# A helical minibinder on the strands of a gp53-like domain

Let's begin with the surface our binder covers. It belongs to a gp53-like domain-containing protein from Enterobacteriaceae and is built mostly from strands. Leucines, isoleucines, a proline and a tryptophan offer nonpolar surface, while threonines, tyrosines and amide side chains offer hydrogen bonds.

Here is the target: MSAFASGSGYQKLPGGYILQWGSANAGNSASTGISNTFPIPFPSGIIIITTGQIDPSYTSAQQPAAVGISSPTLTGFIAKSAAANTDAFNYLAIGY

And here is the starting binder, 94 residues long: DEEEADEEELEEEANRIVEQLIEVLKGMGRSQLKQAKKALKRLLEGLEASIKDAKTVKELQYYRYFYEVLRKIARYINRVLSDDDDDEDDFDWD

This is the structural model for those sequences.
């Protein structure tokens, strides 16, 4: 079973594994972070959450700030950027 | 006739999933891509086992579509990692 929404989605796999992906928001460097929610809750556990930058306001000469993930739960995670402003980013989460 | 339409719909859905996942991966750095590849390898190994244990033709087809999705994503990651600025022709460091 799968579902798609505006660049976010999930795909249930045989064996109970789930892929989830989408865009998320990272709090600025002075904050405690922004809470983000997976399209669906993972039933049992998370193998990995990995992130990618999609900030088109940065130039090729200027690297986007790093994004850190904390407090992962079955429903989501907290994300924080090293930048002075909030950042949007993409993630891939794999779990079960 | 409906069986063939179902397969075509599954292929189209798989292609959309691959496209969305590749868009997510495009912004990832080398370390993130290596982590994703490692997790995908675990999923591919699980699907290989499921294919061996498949009980019906429909179940086998279902597993094969997801196997192809994961394989295409893994191939994309391998292409990006081999095209990285760490190309041996351009760099002489350890």
């Amino acid at each position: 079973m799968s579902a798609f929404a505006s660049g976010s989605g999930y795909q249930k796999l045989p064996g109970g594994y789930i892929l989830q992906w989408g865009s998320a928001n990272a709090g600025n460097s002075a904050s405690t972070g922004i809470s983000n929610t997976f399209p669906i809750p993972f039933p049992s556990g998370i193998i990995i959450i990995t992130t990618g930058q999609i900030d088109p306001s940065y130039t090729s000469a200027q690297q986007p700030a790093a994004v850190g993930i904390s407090s992962p739960t079955l429903t989501g995670f907290i994300a924080k950027s090293a930048a002075a402003n909030t950042d949007a980013f993409n993630y891939l989460a794999i779990g079960y | 006739d409906e069986e063939e339409a179902d397969e075509e719909e599954l292929e189209e859905e798989a292609n959309r999933i691959v496209e969305q996942l590749i868009e997510v991966l495009k912004g990832m750095g080398r370390s993130q891509l290596k982590q994703a590849k490692k997790a995908l390898k675990r999923l591919l190994e699980g699907l290989e086992a499921s294919i061996k244990d498949a009980k019906t033709v429909k179940e086998l087809q279902y597993y094969r579509y997801f196997y192809e999705v994961l394989r295409k994503i893994a191939r994309y990651i391998n292409r990006v990692l081999s095209d990285d600025d760490d190309d041996e022709d351009d760099f002489d460091w350890d």

The binder's first helix lies over target Trp21, and the following loop meets target Thr50 to Gly52. Its second helix runs past target Ile48 toward target Leu13 and Pro14, where the third helix joins in. I will always flag target residues, so all others are the binder's.

We compare each mutant with the working design, the best one so far. Every structure here, and every gain, loss or neutral effect, is computed rather than measured.

## p.Gln35Tyr and p.Ala39Ser

These changes in helix 2 are predicted to be very damaging. Gln35 originally rests on target Ile48, and Ala39 grazes target Ile47, Ile48 and Ile94. The mutant cannot be placed reliably, so we can only suspect that a bulky ring or an added hydroxyl suits this nonpolar patch poorly.

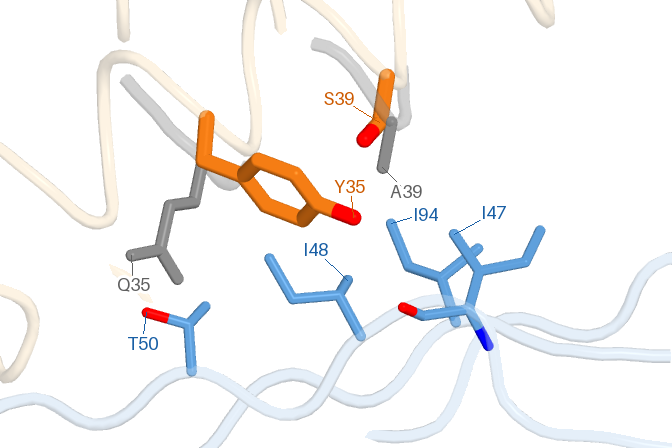
Changes p.Gln35Tyr and p.Ala39Ser, with old side chains gray, new ones orange, and target Ile47, Ile48, Thr50 and Ile94 blue. These views use one predicted model apiece and draw its polar contacts as dashes; some don't hold up in repeat predictions, and the text doesn't count them.

## p.Gln20Glu, p.Arg42Gln, p.Leu47Ile and p.Leu70Met

The calculation disfavors this set. Glu20 keeps the hydrogen bond to target Trp21 but loses the packing, and the shorter Gln42 hardly reaches target Ile47. Ile47 still meets target Pro14. Met70 settles onto target Leu19 as Leu43 leaves it, so lost packing may outweigh the gain.

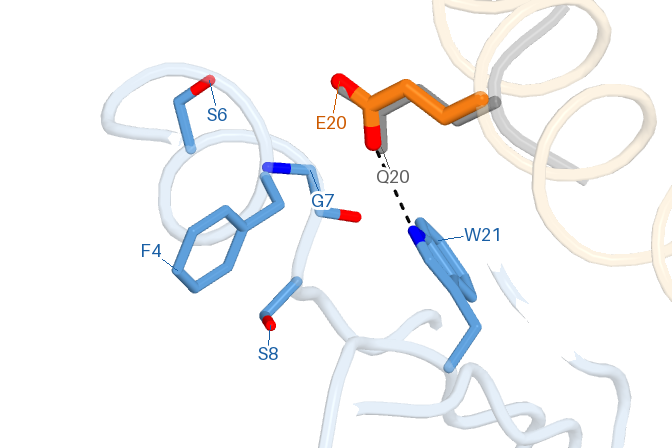
Change p.Gln20Glu beside target Phe4, Gly7 and Trp21.

## p.Glu13Gln, p.Gln20Trp, p.Met28Gln and p.Gln35Trp

This mutant is far less likely to bind, by the model. Glu13 and Gln20 start with hydrogen bonds to target Ser2 and Trp21, while Met28 covers target Thr50 to Gly52 and Gln35 meets target Ile48. No dependable arrangement emerges afterward, perhaps because the tryptophans are hard to accommodate.

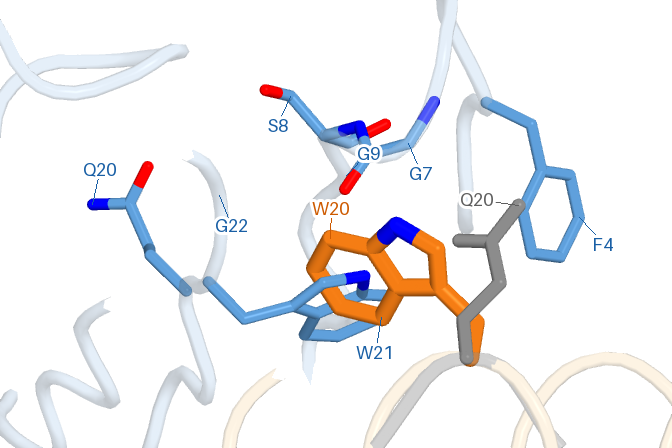
Change p.Gln20Trp near target Phe4, Gly7 and Trp21.

## p.Met28Ala, p.Leu43Asn, p.Ser50Lys and p.Leu70Glu

Together, these are predicted to destabilize the complex greatly, and the binder sits differently. Ala28 gives up most of methionine's packing, and Lys50 loses serine's faint contact with target Pro14. Position 43 trades a hydrophobic cluster, target Leu13, Tyr17, Leu19 and Ile94, for a hydrogen bond to the backbone of target Ile46. Glu70 bonds to target Tyr17, but the new polar contacts apparently cannot replace the nonpolar ones.

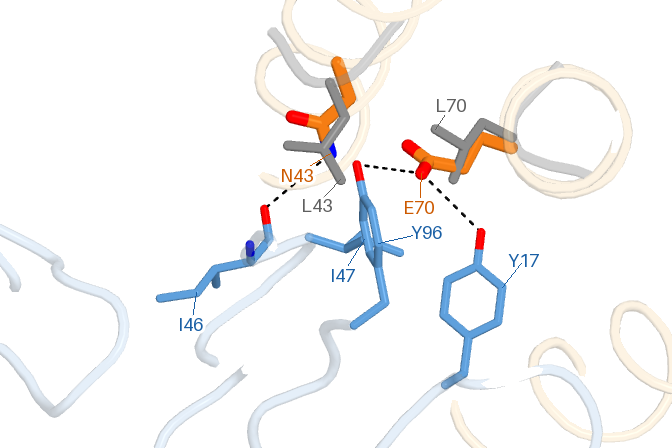
Changes p.Leu43Asn and p.Leu70Glu with target Tyr17, Ile46, Ile47 and Tyr96.

## p.Leu43Met and p.Phe66Val

This pair is strongly disfavored by the calculation. Leu43 occupies that same cluster, and Phe66 spans target Gln11, Leu13 and Pro14. Both replacements are nonpolar, yet the mutant finds no convincing placement, which suggests that shape and reach matter too.

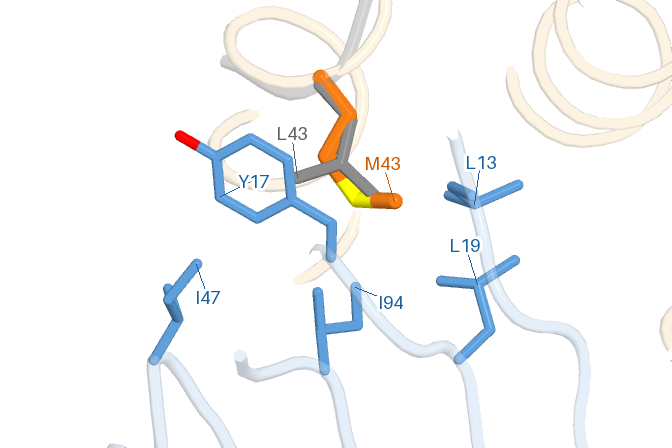
Change p.Leu43Met among target Leu13, Tyr17, Leu19 and Ile94.

## p.Ile17Phe, p.Gly27Gln, p.Met28Trp and p.Gln32Asn

These changes are predicted to be damaging. Phe17 adds packing on target Gln11 and Leu19, Trp28 extends to target Asn90 through Leu92, and Asn32 bonds to the target backbone. But the binder shifts, losing the hydrogen bonds from position 27 to target Gln53 and from Gln20 to target Trp21. Larger side chains may gain contacts at their neighbors' expense.

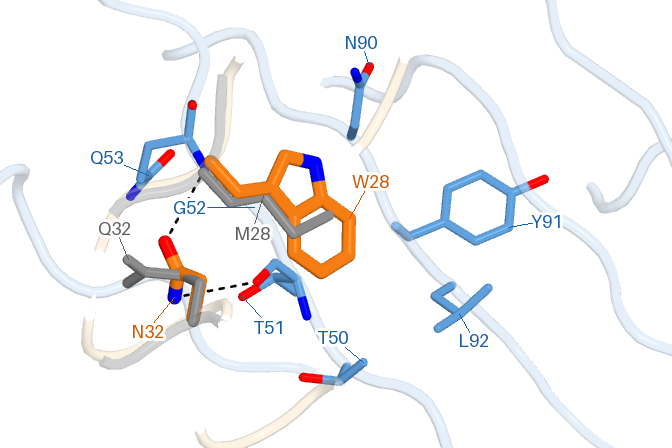
Changes p.Met28Trp and p.Gln32Asn with target Thr50 to Gln53 and Asn90 to Leu92.

## p.Gln20Glu and p.Val24Met

By the model, this helix 1 pair makes binding much less likely. Both original residues lean on target Trp21, and Val24 also fits against target Asn90, Tyr91 and Leu92. The mutant's position is uncertain; a longer methionine might crowd this site, and the added charge might contribute.

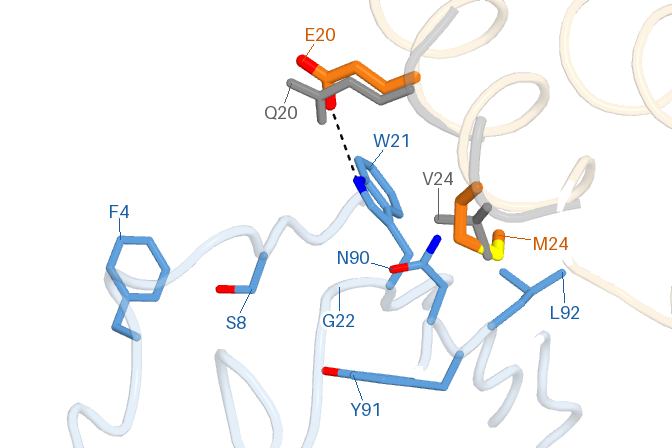
Changes p.Gln20Glu and p.Val24Met around target Trp21, Asn90 and Leu92.

## p.Leu25Met, p.Met28Gln, p.Arg42Asn and p.Leu43Met

Here the prediction is severe destabilization. Leu25 only brushes target Leu92, but Met28 covers target Thr50 to Gly52, Arg42 lies on target Ile47, and Leu43 fills the hydrophobic cluster. Without a trustworthy mutant complex, we cannot say which contact gives way.

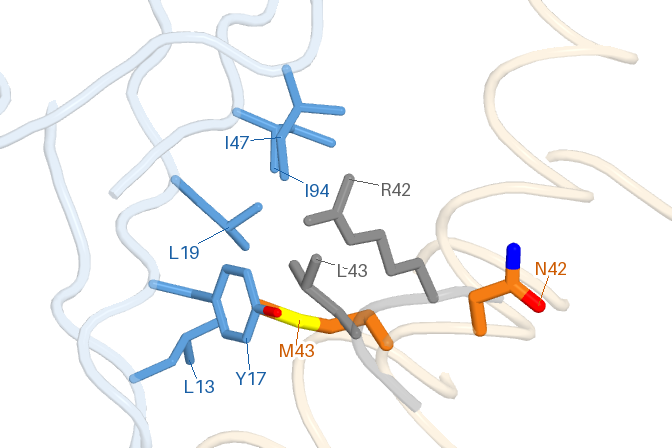
Changes p.Arg42Asn and p.Leu43Met near target Leu13, Tyr17 and Ile47.

## p.Tyr63Val and p.Phe66Ile

Replacing these helix 3 rings is predicted to be highly damaging. Both smaller residues still touch target Pro14, and Ile66 retains target Gln11 and Leu13. Elsewhere, Gln35 loses target Ile48 and Leu43 loses target Leu19, so one or both rings may help seat helix 2.

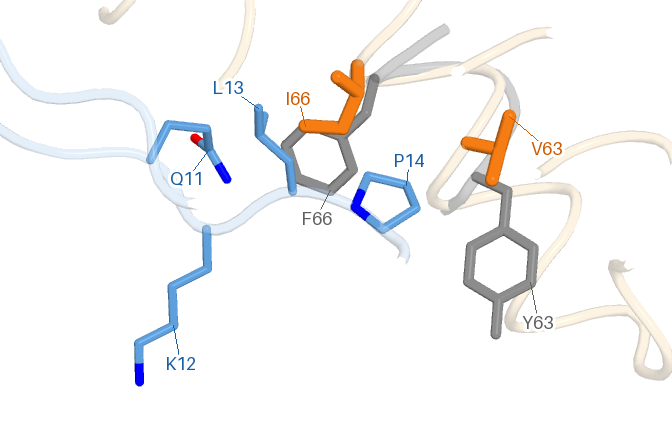
Changes p.Tyr63Val and p.Phe66Ile against target Gln11 to Pro14.

## p.Gly27Thr and p.Leu43Ile

This pair is predicted to be advantageous. Thr27 keeps glycine's backbone hydrogen bond with target Gln53, and adds packing on target Gly52 and a hydrogen bond to target Asn90. Ile43 holds target Leu13 and Tyr17 but releases target Leu19 and Ile94. Threonine's small polar side chain plausibly helps, though neither change is tested alone. Both enter the working design.

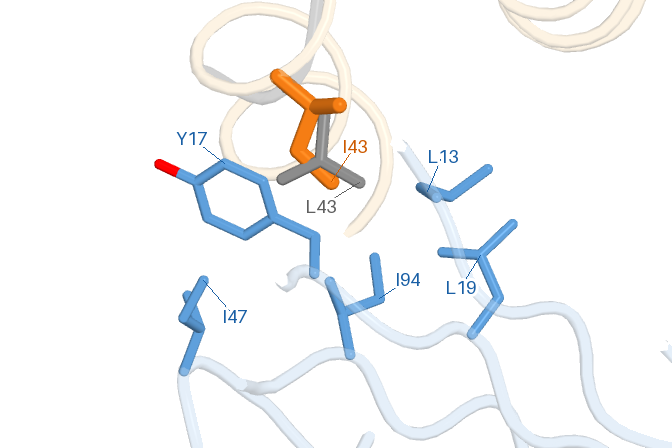
Change p.Leu43Ile among target Leu13, Tyr17, Leu19 and Ile94.

## p.Leu21Pro and p.Leu40Val

The calculation heavily disfavors these changes. Pro21 still contacts target Trp21, while the shortened Val40 nearly loses target Ile94. Proline lacks the backbone hydrogen that a helix uses, so strain in helix 1 may add to the cost.

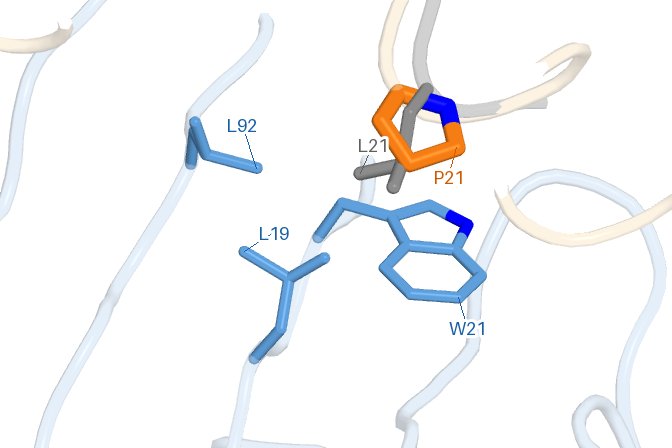
Change p.Leu21Pro beside target Leu19, Trp21 and Leu92.

## p.Leu21Val and p.Glu23Arg

These changes are predicted to stabilize the complex. Val21 stays on target Trp21, and Arg23, like the glutamate, merely skims target Asn90. Those contacts explain little, but Val24 now packs against target Asn90 and Leu70 against target Leu13, suggesting subtly better seating. We carry both changes forward.

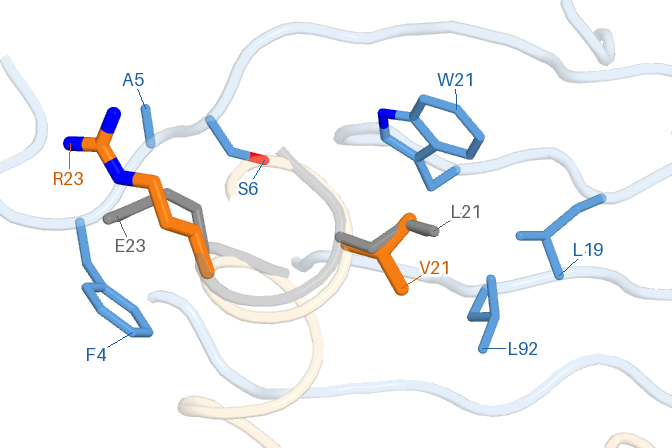
Changes p.Leu21Val and p.Glu23Arg near target Ala5, Trp21 and Leu92.

## p.Gln35Lys and p.Ala39Arg

This mutant is much less likely to bind, by the model. In the working design, Gln35 lies on target Ile48 and Thr50, and Ala39 on target Ile94. No reliable complex results, possibly because long, charged side chains fit badly against isoleucines.

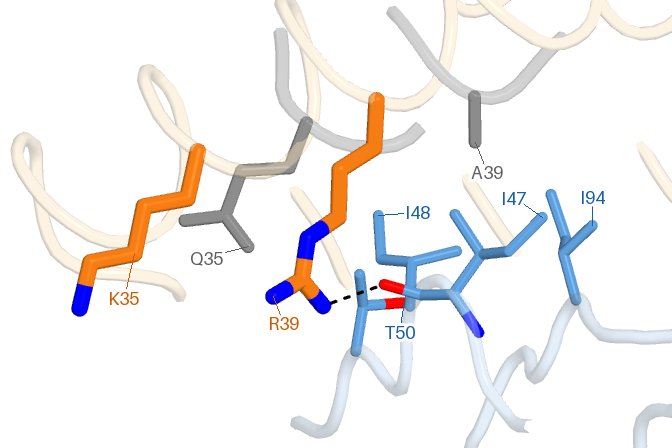
Changes p.Gln35Lys and p.Ala39Arg facing target Ile47, Ile48, Thr50 and Ile94.

## p.Ile17Ser, p.Val21Ser, p.Lys26Met and p.Arg42Gln

The combination is predicted to be severely damaging. Ile17 and Val21 rest on target Gln11 and Trp21 respectively, whereas Lys26 and Arg42 make little or no contact. The mutant's placement is unresolved, and the serines may leave helix 1 too little nonpolar surface.

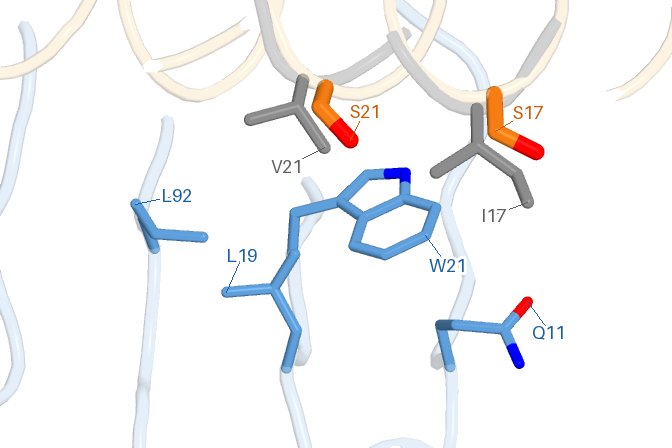
Changes p.Ile17Ser and p.Val21Ser with target Gln11, Leu19, Trp21 and Leu92.

## p.Leu47Ile and p.Lys72Arg

These substitutions are predicted to be tolerated, with essentially no difference. Isoleucine takes over leucine's contact with target Pro14, and neither residue at position 72 steadily engages the target. The working design stays as it is.

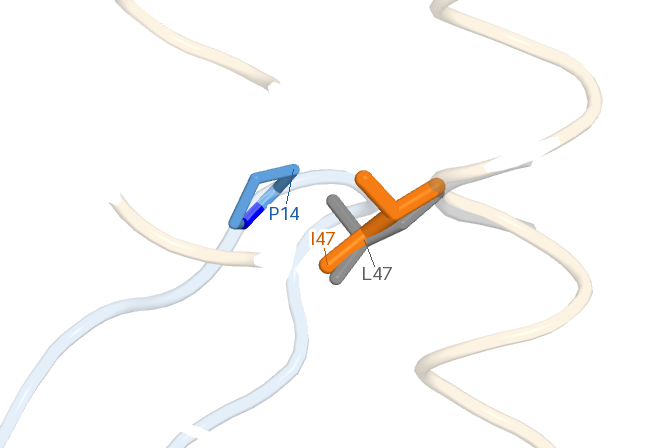
Change p.Leu47Ile beside target Pro14.

## p.Gln32Asn, p.Ala36Ser, p.Gly46His and p.Phe66Tyr

The calculation favors this set. Asn32 keeps target Thr50 and adds a hydrogen bond to the backbone of target Thr51. Ser36 bonds to target Thr50, which alanine only grazes. His46 packs against and bonds to target Tyr17, where glycine has no lasting contact. Tyr66 preserves the ring's packing and adds a hydrogen bond to target Gln11.

The likely lesson is that polar groups help when they find partners while the main packing survives. We cannot credit any single change, and all four join the working design.

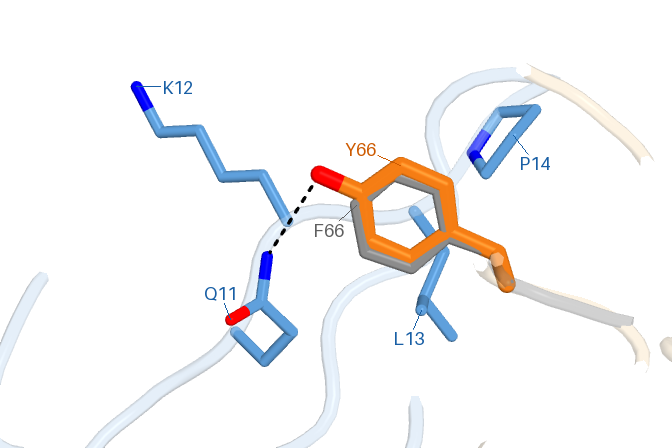
Change p.Phe66Tyr against target Gln11 to Pro14.

## p.Leu47Ile and p.Ile73Leu

This pair is predicted to destabilize the complex. Position 47 still meets target Pro14 and position 73 still skims target Leu19, but Tyr62 loses its packing on target Pro14. The earlier tolerance of p.Leu47Ile casts suspicion on p.Ile73Leu, although the surrounding design has also changed.

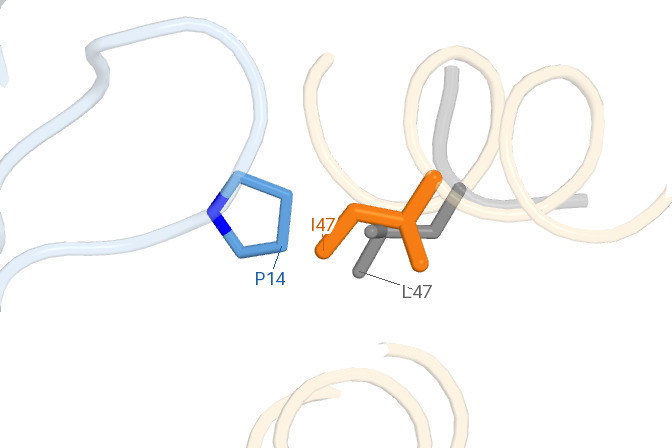
Change p.Leu47Ile with target Pro14.

## p.Met28Ala, p.Asn32Leu, p.Gln35Glu and p.Tyr66Leu

By the model, these changes make binding far less likely. They remove the methionine covering target Thr50 to Gly52 and the groups bonding to target Thr51 and Gln11, and put a charge where Gln35 meets target Ile48. Any of these could matter, as the mutant has no credible bound arrangement.

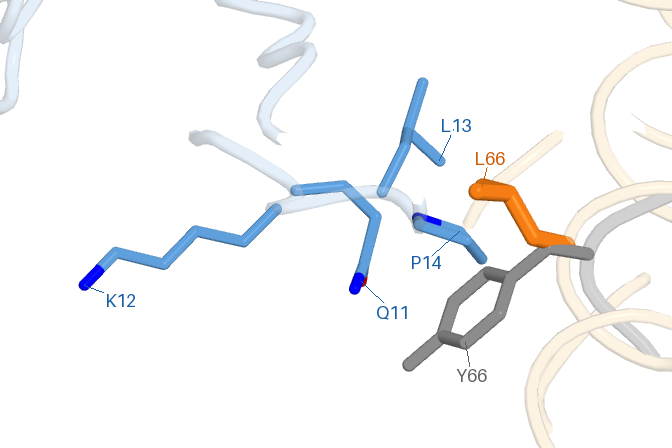
Change p.Tyr66Leu beside target Gln11 to Pro14.

## p.Arg23Lys and p.Leu40Asp

This pair is sharply disfavored by the calculation. Arg23 only brushes target Gly7 and Asn90, whereas Leu40 presses on target Ile94. The mutant cannot be positioned with confidence, and a carboxylate facing isoleucine seems the likelier cause.

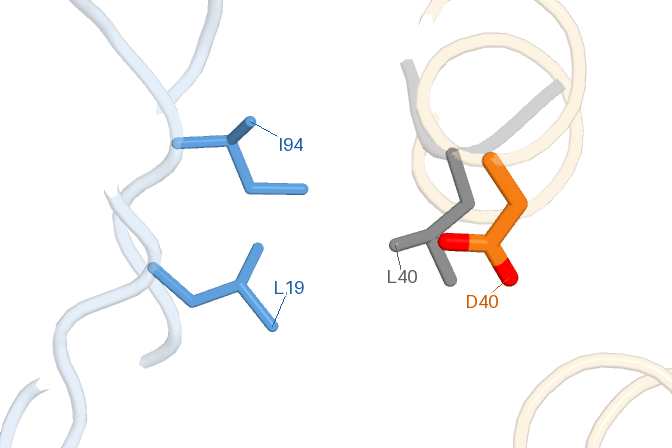
Change p.Leu40Asp near target Leu19 and Ile94.

## What this target asks of a binder

The best design overall carries p.Leu21Val, p.Glu23Arg, p.Gly27Thr, p.Gln32Asn, p.Ala36Ser, p.Leu43Ile, p.Gly46His and p.Phe66Tyr. The calculation strongly favors it over the start and places its interface confidently.

Its sequence is: DEEEADEEELEEEANRIVEQVIRVLKTMGRSNLKQSKKALKRILEHLEASIKDAKTVKELQYYRYYYEVLRKIARYINRVLSDDDDDEDDFDWD

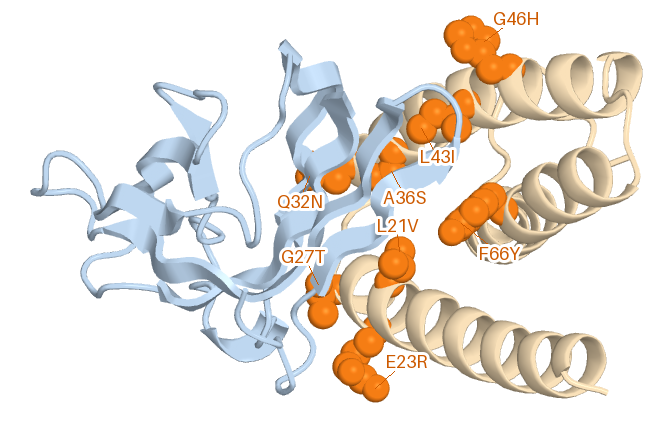
The whole final complex, with the target pale blue, the binder pale orange and side chains that differ from the start as orange spheres.

So what should we take away? The predictions favor a nonpolar core: Ile17, Val21 and Val24 around target Trp21, Ala39 and Leu40 against target Ile94, and Ile43 and Leu70 on target Leu13. Met28 covers target Thr50 to Gly52, while Leu47 and the rings at 62, 63 and 66 gather around target Pro14.

Around that core, they favor hydrogen-bonding side chains with partners in reach: Gln20 for target Trp21, Thr27 for target Asn90, Asn32 for the backbone of target Thr51, Ser36 for target Thr50, His46 for target Tyr17 and Tyr66 for target Gln11.

Because the changes always come in groups, what to avoid remains an inference. The predictions disfavor mutants that put charged or polar residues in the core, add bulk at 24, 28 or 35, shrink Met28, strip the rings from helix 3, or place proline in helix 1.